Client: What surface of the target does this nanobody cover?

Consultant: The target is a STAS domain-containing protein, and the binder lies along an exposed stretch of loop and the greasy face of a neighbouring helix. Every structure and outcome here is computed, not measured.

Client: These are the sequences, numbered sequentially rather than by an antibody scheme.

Target: MLKISIASQSREKTVLKIEGWVSDSGVAVLERELVNHLQQAKQLLLDFTGVMAVDADGIDLLRRNRKQLQLRAGSAFIRALLSMNGLQPEN

Starting nanobody: EVQLVESGGGLVQPGGSLRLSCVGSGRSISPYTMGWYRQAPGQEPEFLARITSGGSTSYADSVKGRFTISRDLAKSTVYLQMDYLKPEDTAVYYCNALNKRTGFFAWGQGTQVTVSS

Backbone model:
């Protein structure tokens, strides 16, 4: 299950809290949410504190959109995982 | 895909033992390579042990001979038996599941192990 909620919203940046599974059907759900929010904001911060799984499709989605995304890892473990896949998470 | 929950952590004295459990739900754990990692504050995650879908095991040198990974497929559970615990084993322990075919990689929220007198 993937849950996406708006943690904060401003003209400059929207923060989305991502919880659960960035894999399988969850990847399509996340992609739709990114498209929707990028129509209204130039920058999105994805807060991965609650993410419990990823797969190759999920990683590919993040990499395709990396220029419009900032990623927040919830722990050093998640930060290391994202970094190994070519993503640069914020602290 | 599979969802994981770790348990069994706690406070233990040096030289003691603990058995960690990792219950997989949503799907059988049988097709996954299951593993255990740990992370101490300020450190990168450290690989400890893995058991492949075929049942083959491997261990990090730092824990070989002290830690044993096993599984019970009927209970969809993976275990980490930890013996002769030392203060440097203090960390949050994470179970993970990998499907190499799809790149699926999942982890739980972790269970704290503290080794102190």

How do they meet?

Consultant: The binder's F105, in CDR3, and framework W107 form backbone hydrogen bonds with the target's V54 and M52, much like paired strands. Both rings rest against the target's helical F77 and L81.

Client: Then take F105→S as the first step.

Consultant: The modelled interaction gets weaker. Serine gives up the ring that covers the target's F77 and L81, and no reliable binding pose emerges. It could still offer the backbone bond to V54, so the side chain probably matters.

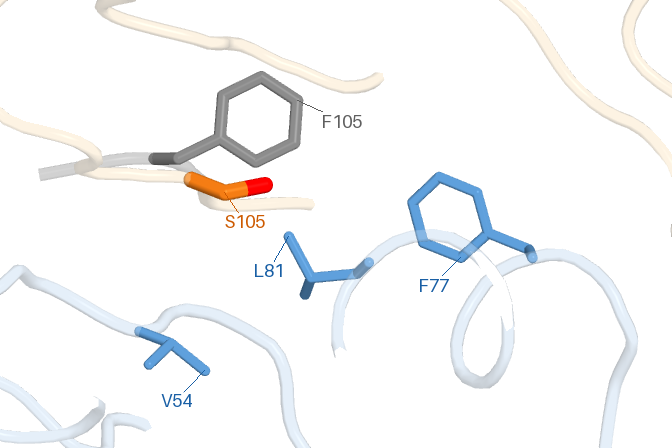
F105→S near the target's V54, F77 and L81, with the old side chain gray, the new one orange and target residues blue. Dashes in these pictures mark polar contacts in a single prediction; some don't hold up in repeat predictions, and the text doesn't count them.

Client: What about F105→W?

Consultant: That is predicted to be harmless, with no real gain. Tryptophan keeps the bond to the target's V54 and the contact with L81, but trades F77 for M84. A larger aromatic seems to fit, so the starting design remains the current lead.

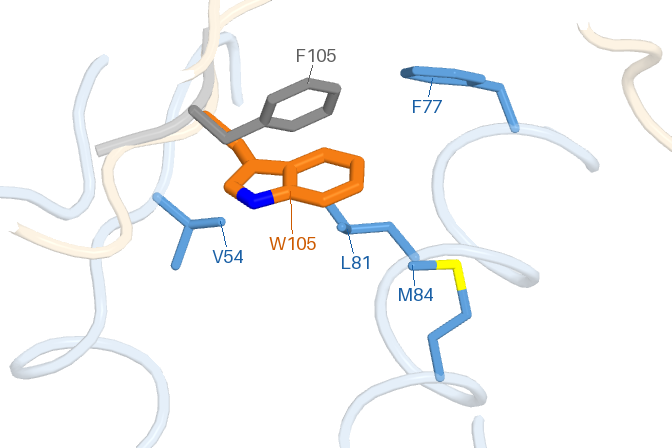
F105→W with the target's V54, F77, L81 and M84.

Client: And F105→M?

Consultant: It underperforms in silico. Phenylalanine's packing against the target's F77 and L81 gives way to an uncertain placement. Methionine is hydrophobic but flexible, which suggests this spot prefers a broad, rigid ring.

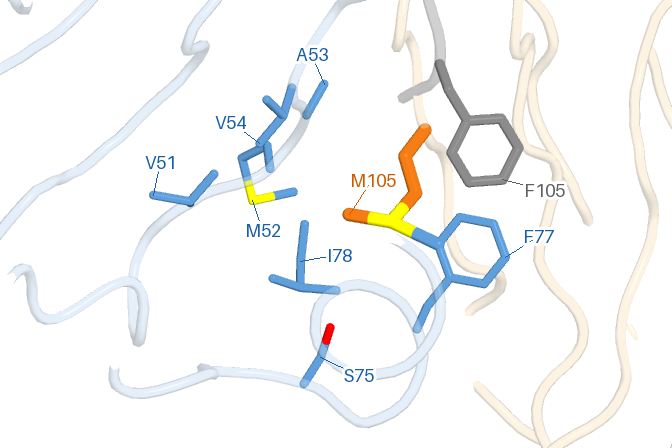
F105→M with target residues including V54, F77 and I78.

Client: How does G103→Y fare, also in CDR3?

Consultant: It is expected to hurt. Glycine only grazes the target's V54, D55 and A56, and with tyrosine the model cannot settle on a pose. Those light contacts do not reveal why.

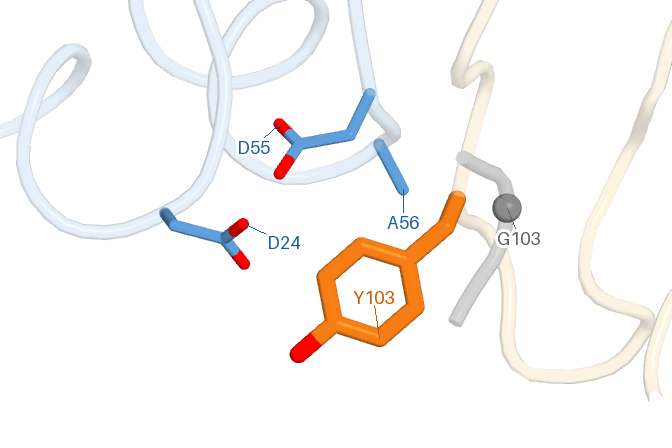
G103→Y with the target's D24, D55 and A56.

Client: Suppose the step is G103→W/F104→L/A106→F.

Consultant: The combination is predicted to be harmful. Originally the binder's F104 lies against the target's S23, A53 and D55, and A106 against A53. Afterwards there is no dependable pose. New bulk at 103 and 106 might crowd the backbone pairing, but no single edit can be blamed.

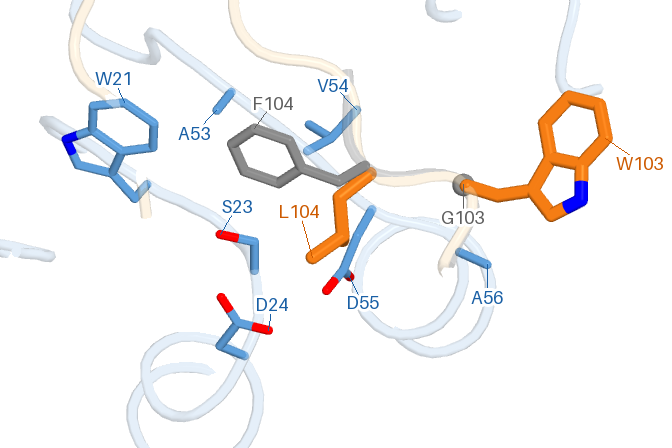
G103→W and F104→L laid onto the earlier design's pose, near target residues including W21, A53 and D55.

Client: What does T102→P do?

Consultant: It weakens the modelled interaction. This CDR3 threonine just brushes the target's D55 and A56, yet the proline variant has no trustworthy placement. Proline restricts the backbone and lacks an amide hydrogen, either of which could disturb the loop.

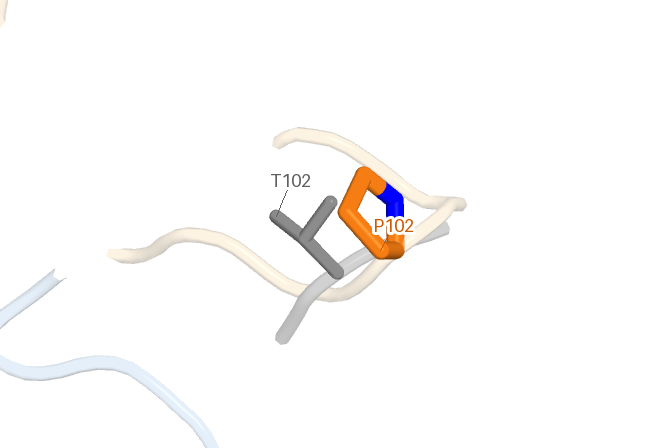
T102→P laid onto the earlier design's pose, with no target residue close enough to draw.

Client: How about G103→Y/F105→L/A106→P?

Consultant: This set underperforms in silico too. The binder's contacts with the target's A53, V54, F77 and L81 can no longer be placed with confidence. Leucine removes a ring and proline sits between the hydrogen-bonded residues, though the tyrosine is already unfavorable alone.

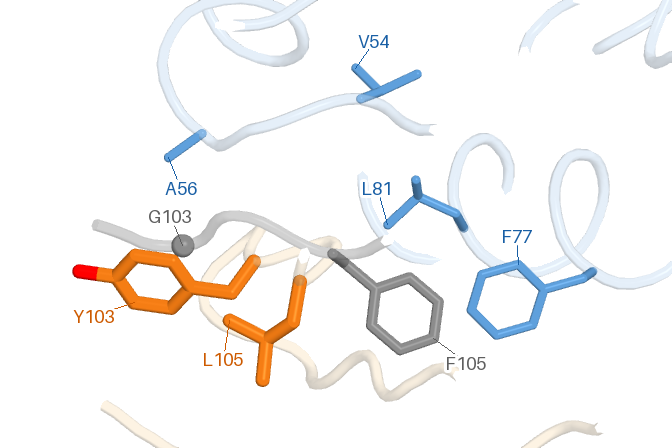
F105→L and G103→Y with the target's V54, A56, F77 and L81.

Client: And G103→Y/F104→I/F105→Y?

Consultant: These edits are expected to hurt. Both phenylalanines pack against the target in the current lead, whereas the variant's pose is unresolved. Tyrosine at 105 would bring a hydroxyl to a greasy patch, but with G103→Y present it cannot be judged separately.

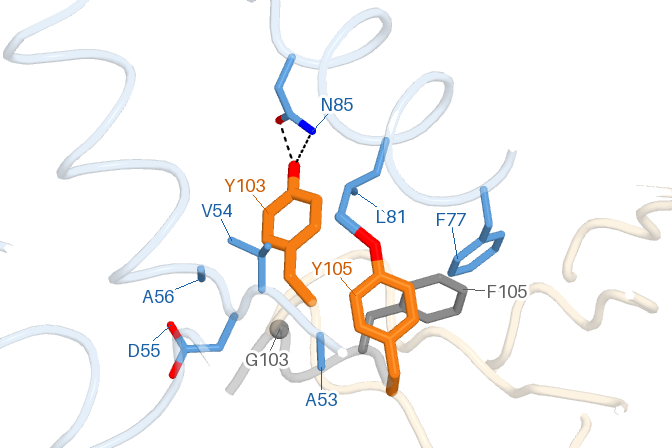
F105→Y and G103→Y with target residues including V54, F77, L81 and N85.

Client: What happens with a smaller side chain, G103→T?

Consultant: The modelled interaction again gets weaker. Glycine's faint touch on the target's V54 to A56 is replaced by no clear pose, so ring bulk cannot be the whole problem at 103. The starting design is still the current lead.

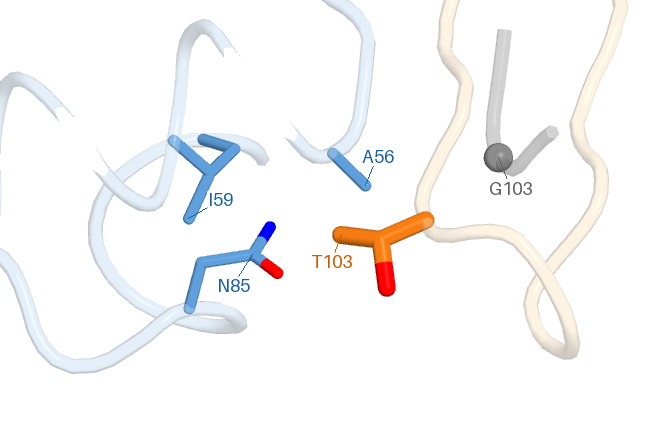
G103→T with the target's A56, I59 and N85.

Client: What about N99→R, earlier in CDR3?

Consultant: It is predicted to be helpful and becomes the current lead. Neither asparagine nor arginine touches the target consistently, so contacts do not explain the gain. An effect on loop shape or overall charge is possible.

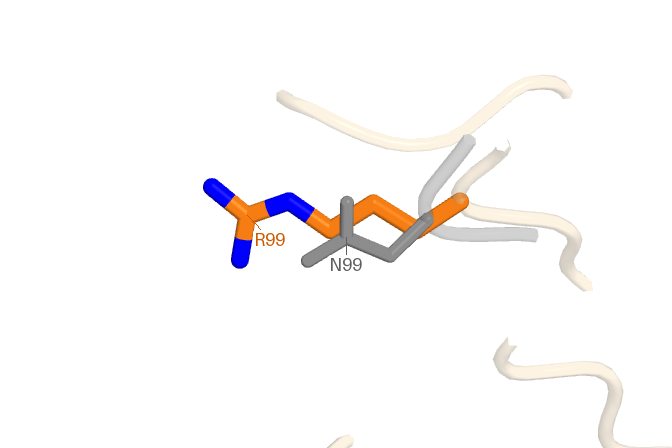
N99→R, with no target residue near enough to be shown.

Client: On top of that, S30→N/G103→R/F104→L?

Consultant: This outperforms the current lead in silico, and all three edits carry forward. The binder's R103 now packs against the target's A56, while L104 keeps D55 and exchanges S23 and A53 for W21. Position 30, in CDR1, makes no lasting contact either way.

The framework adjusts too. The binder's E1 and V2 take over from Q3 against the target's W21, and Q39 hydrogen-bonds to the backbone of the target's F77 as the binder's Y37 leaves that residue. Leucine suits a tryptophan face, and arginine's slender stem may fit where tyrosine and threonine do not, but the credit belongs to the group.

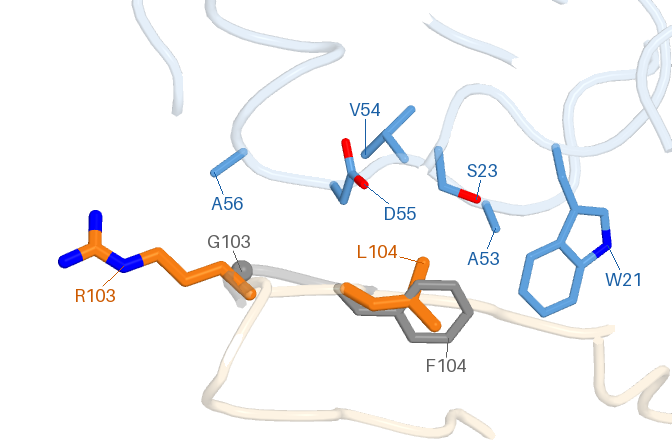
F104→L and G103→R with target residues including W21, D55 and A56.

Client: How does T102→S do from there?

Consultant: The modelled interaction gets much weaker. In the current lead, the binder's T102 has a backbone hydrogen bond to the target's A56, and with serine no convincing pose remains. Only a methyl group is lost, so an effect on loop conformation is one guess.

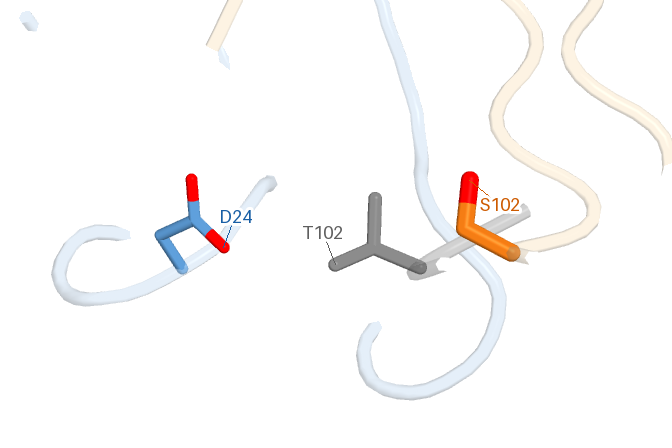
T102→S with the target's D24.

Client: And T102→F/R103→N/A106→L?

Consultant: That is predicted to be very harmful. The binder's T102 and R103 engage the target's A56, and A106 now nestles against W21 and A53. The variant cannot be placed reliably. Leucine may be too large there, although the other edits could equally be responsible.

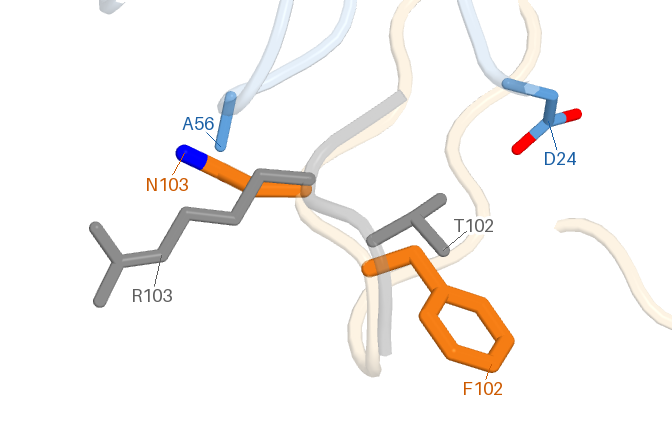
R103→N and T102→F laid onto the earlier design's pose, beside the target's D24 and A56.

Client: What of S58→K/R99→H/L104→I?

Consultant: It underperforms badly in silico, with no credible pose. Of these binder residues, only L104 has steady contacts beforehand, with the target's W21 and D55, while S58 in CDR2 and R99 have none. Isoleucine branches nearer the backbone and may fit poorly, but the helpful arginine is removed as well.

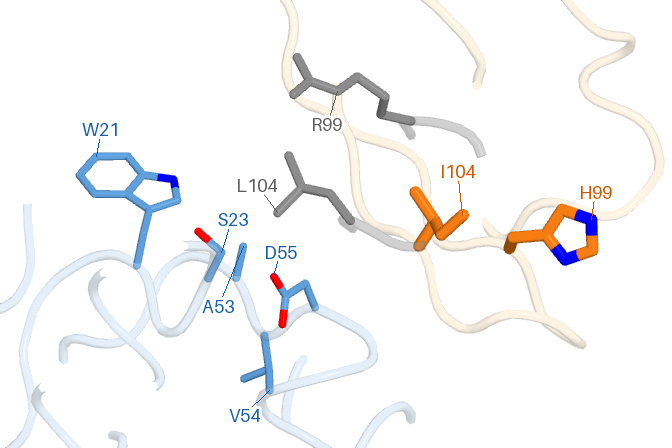
L104→I and R99→H with target residues including W21, A53 and D55.

Client: How does P31→Y/L98→E/T102→S turn out?

Consultant: The modelled interaction gets much stronger, making this the current lead. The binder's S102 keeps the backbone bond to the target's A56. Positions 31 in CDR1 and 98 in CDR3 make no steady contact before or after, and the binder's Q39 even loses its packing on the target's F77, so contacts do not account for the gain.

Since T102→S alone is strongly unfavorable, one or both companion edits must change the picture, perhaps by reshaping the loops.

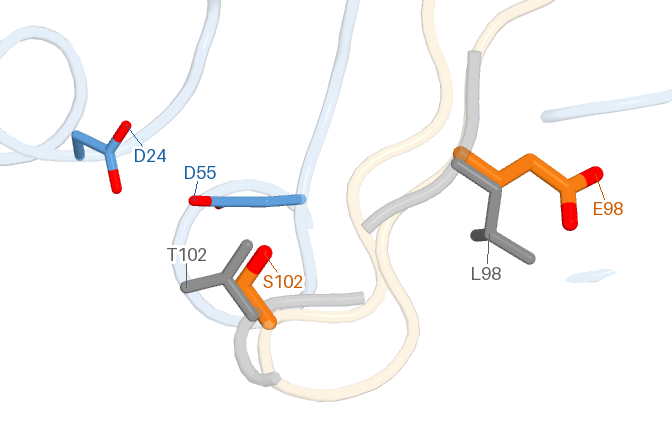
T102→S and L98→E with the target's D24 and D55.

Client: And Y32→I/S102→T/L104→Y?

Consultant: They are expected to hurt a great deal. The binder's Y32, in CDR1, loses its light touch on the target's W21, and Y104 keeps D55 but not W21. The binder's V2 and A106 also come away from that tryptophan, while T102 merely skims the target's A56 without the hydrogen bond. Uncovering W21 and losing that bond plausibly explain the drop, though the edits cannot be separated.

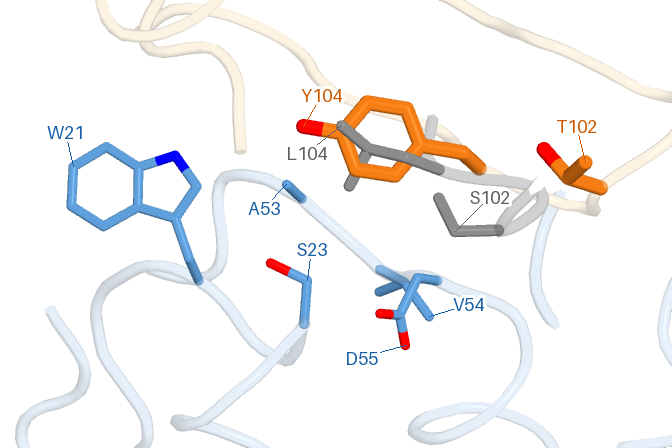
L104→Y and S102→T with target residues including W21, S23 and D55.

Client: Which design comes out best overall?

Consultant: The one carrying S30→N/P31→Y/L98→E/N99→R/T102→S/G103→R/F104→L. It far outperforms the start in silico, with a confidently predicted interface.

Its sequence is: EVQLVESGGGLVQPGGSLRLSCVGSGRSINYYTMGWYRQAPGQEPEFLARITSGGSTSYADSVKGRFTISRDLAKSTVYLQMDYLKPEDTAVYYCNAERKRSRLFAWGQGTQVTVSS

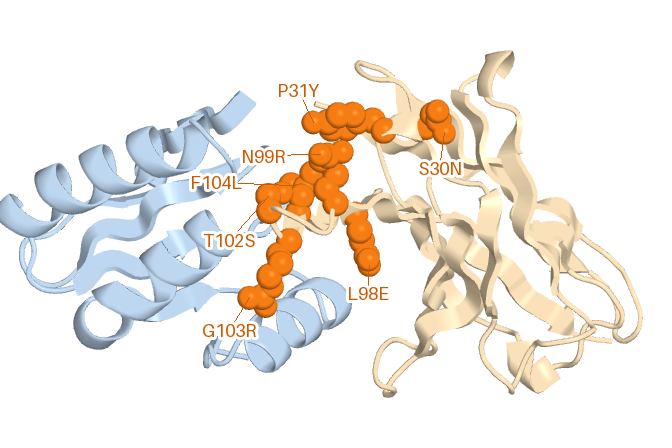
The whole final complex, with the target pale blue, the binder pale orange and side chains that differ from the start as orange spheres.

Client: So what does this target want from a binder?

Consultant: The predictions favor backbone pairing with the target's M52, V54 and A56, supplied by binder positions 107, 105 and 102. They favor aromatic cover for the helix: phenylalanine or tryptophan at 105, with W107 against the target's F77, I78 and L81. The binder's Q39, P45 and Y94 also surround F77.

The target's W21 appears to want hydrophobic company, here the binder's V2, L104 and small A106. Arginine at 103 and serine at 102 are favored only with their accompanying edits, while arginine at 99 is predicted to help without steady contact.

The predictions argue against serine or methionine at 105, tyrosine or threonine at 103, and proline at 102. More tentatively, they discourage bulk at 106 and combinations that uncover the target's W21.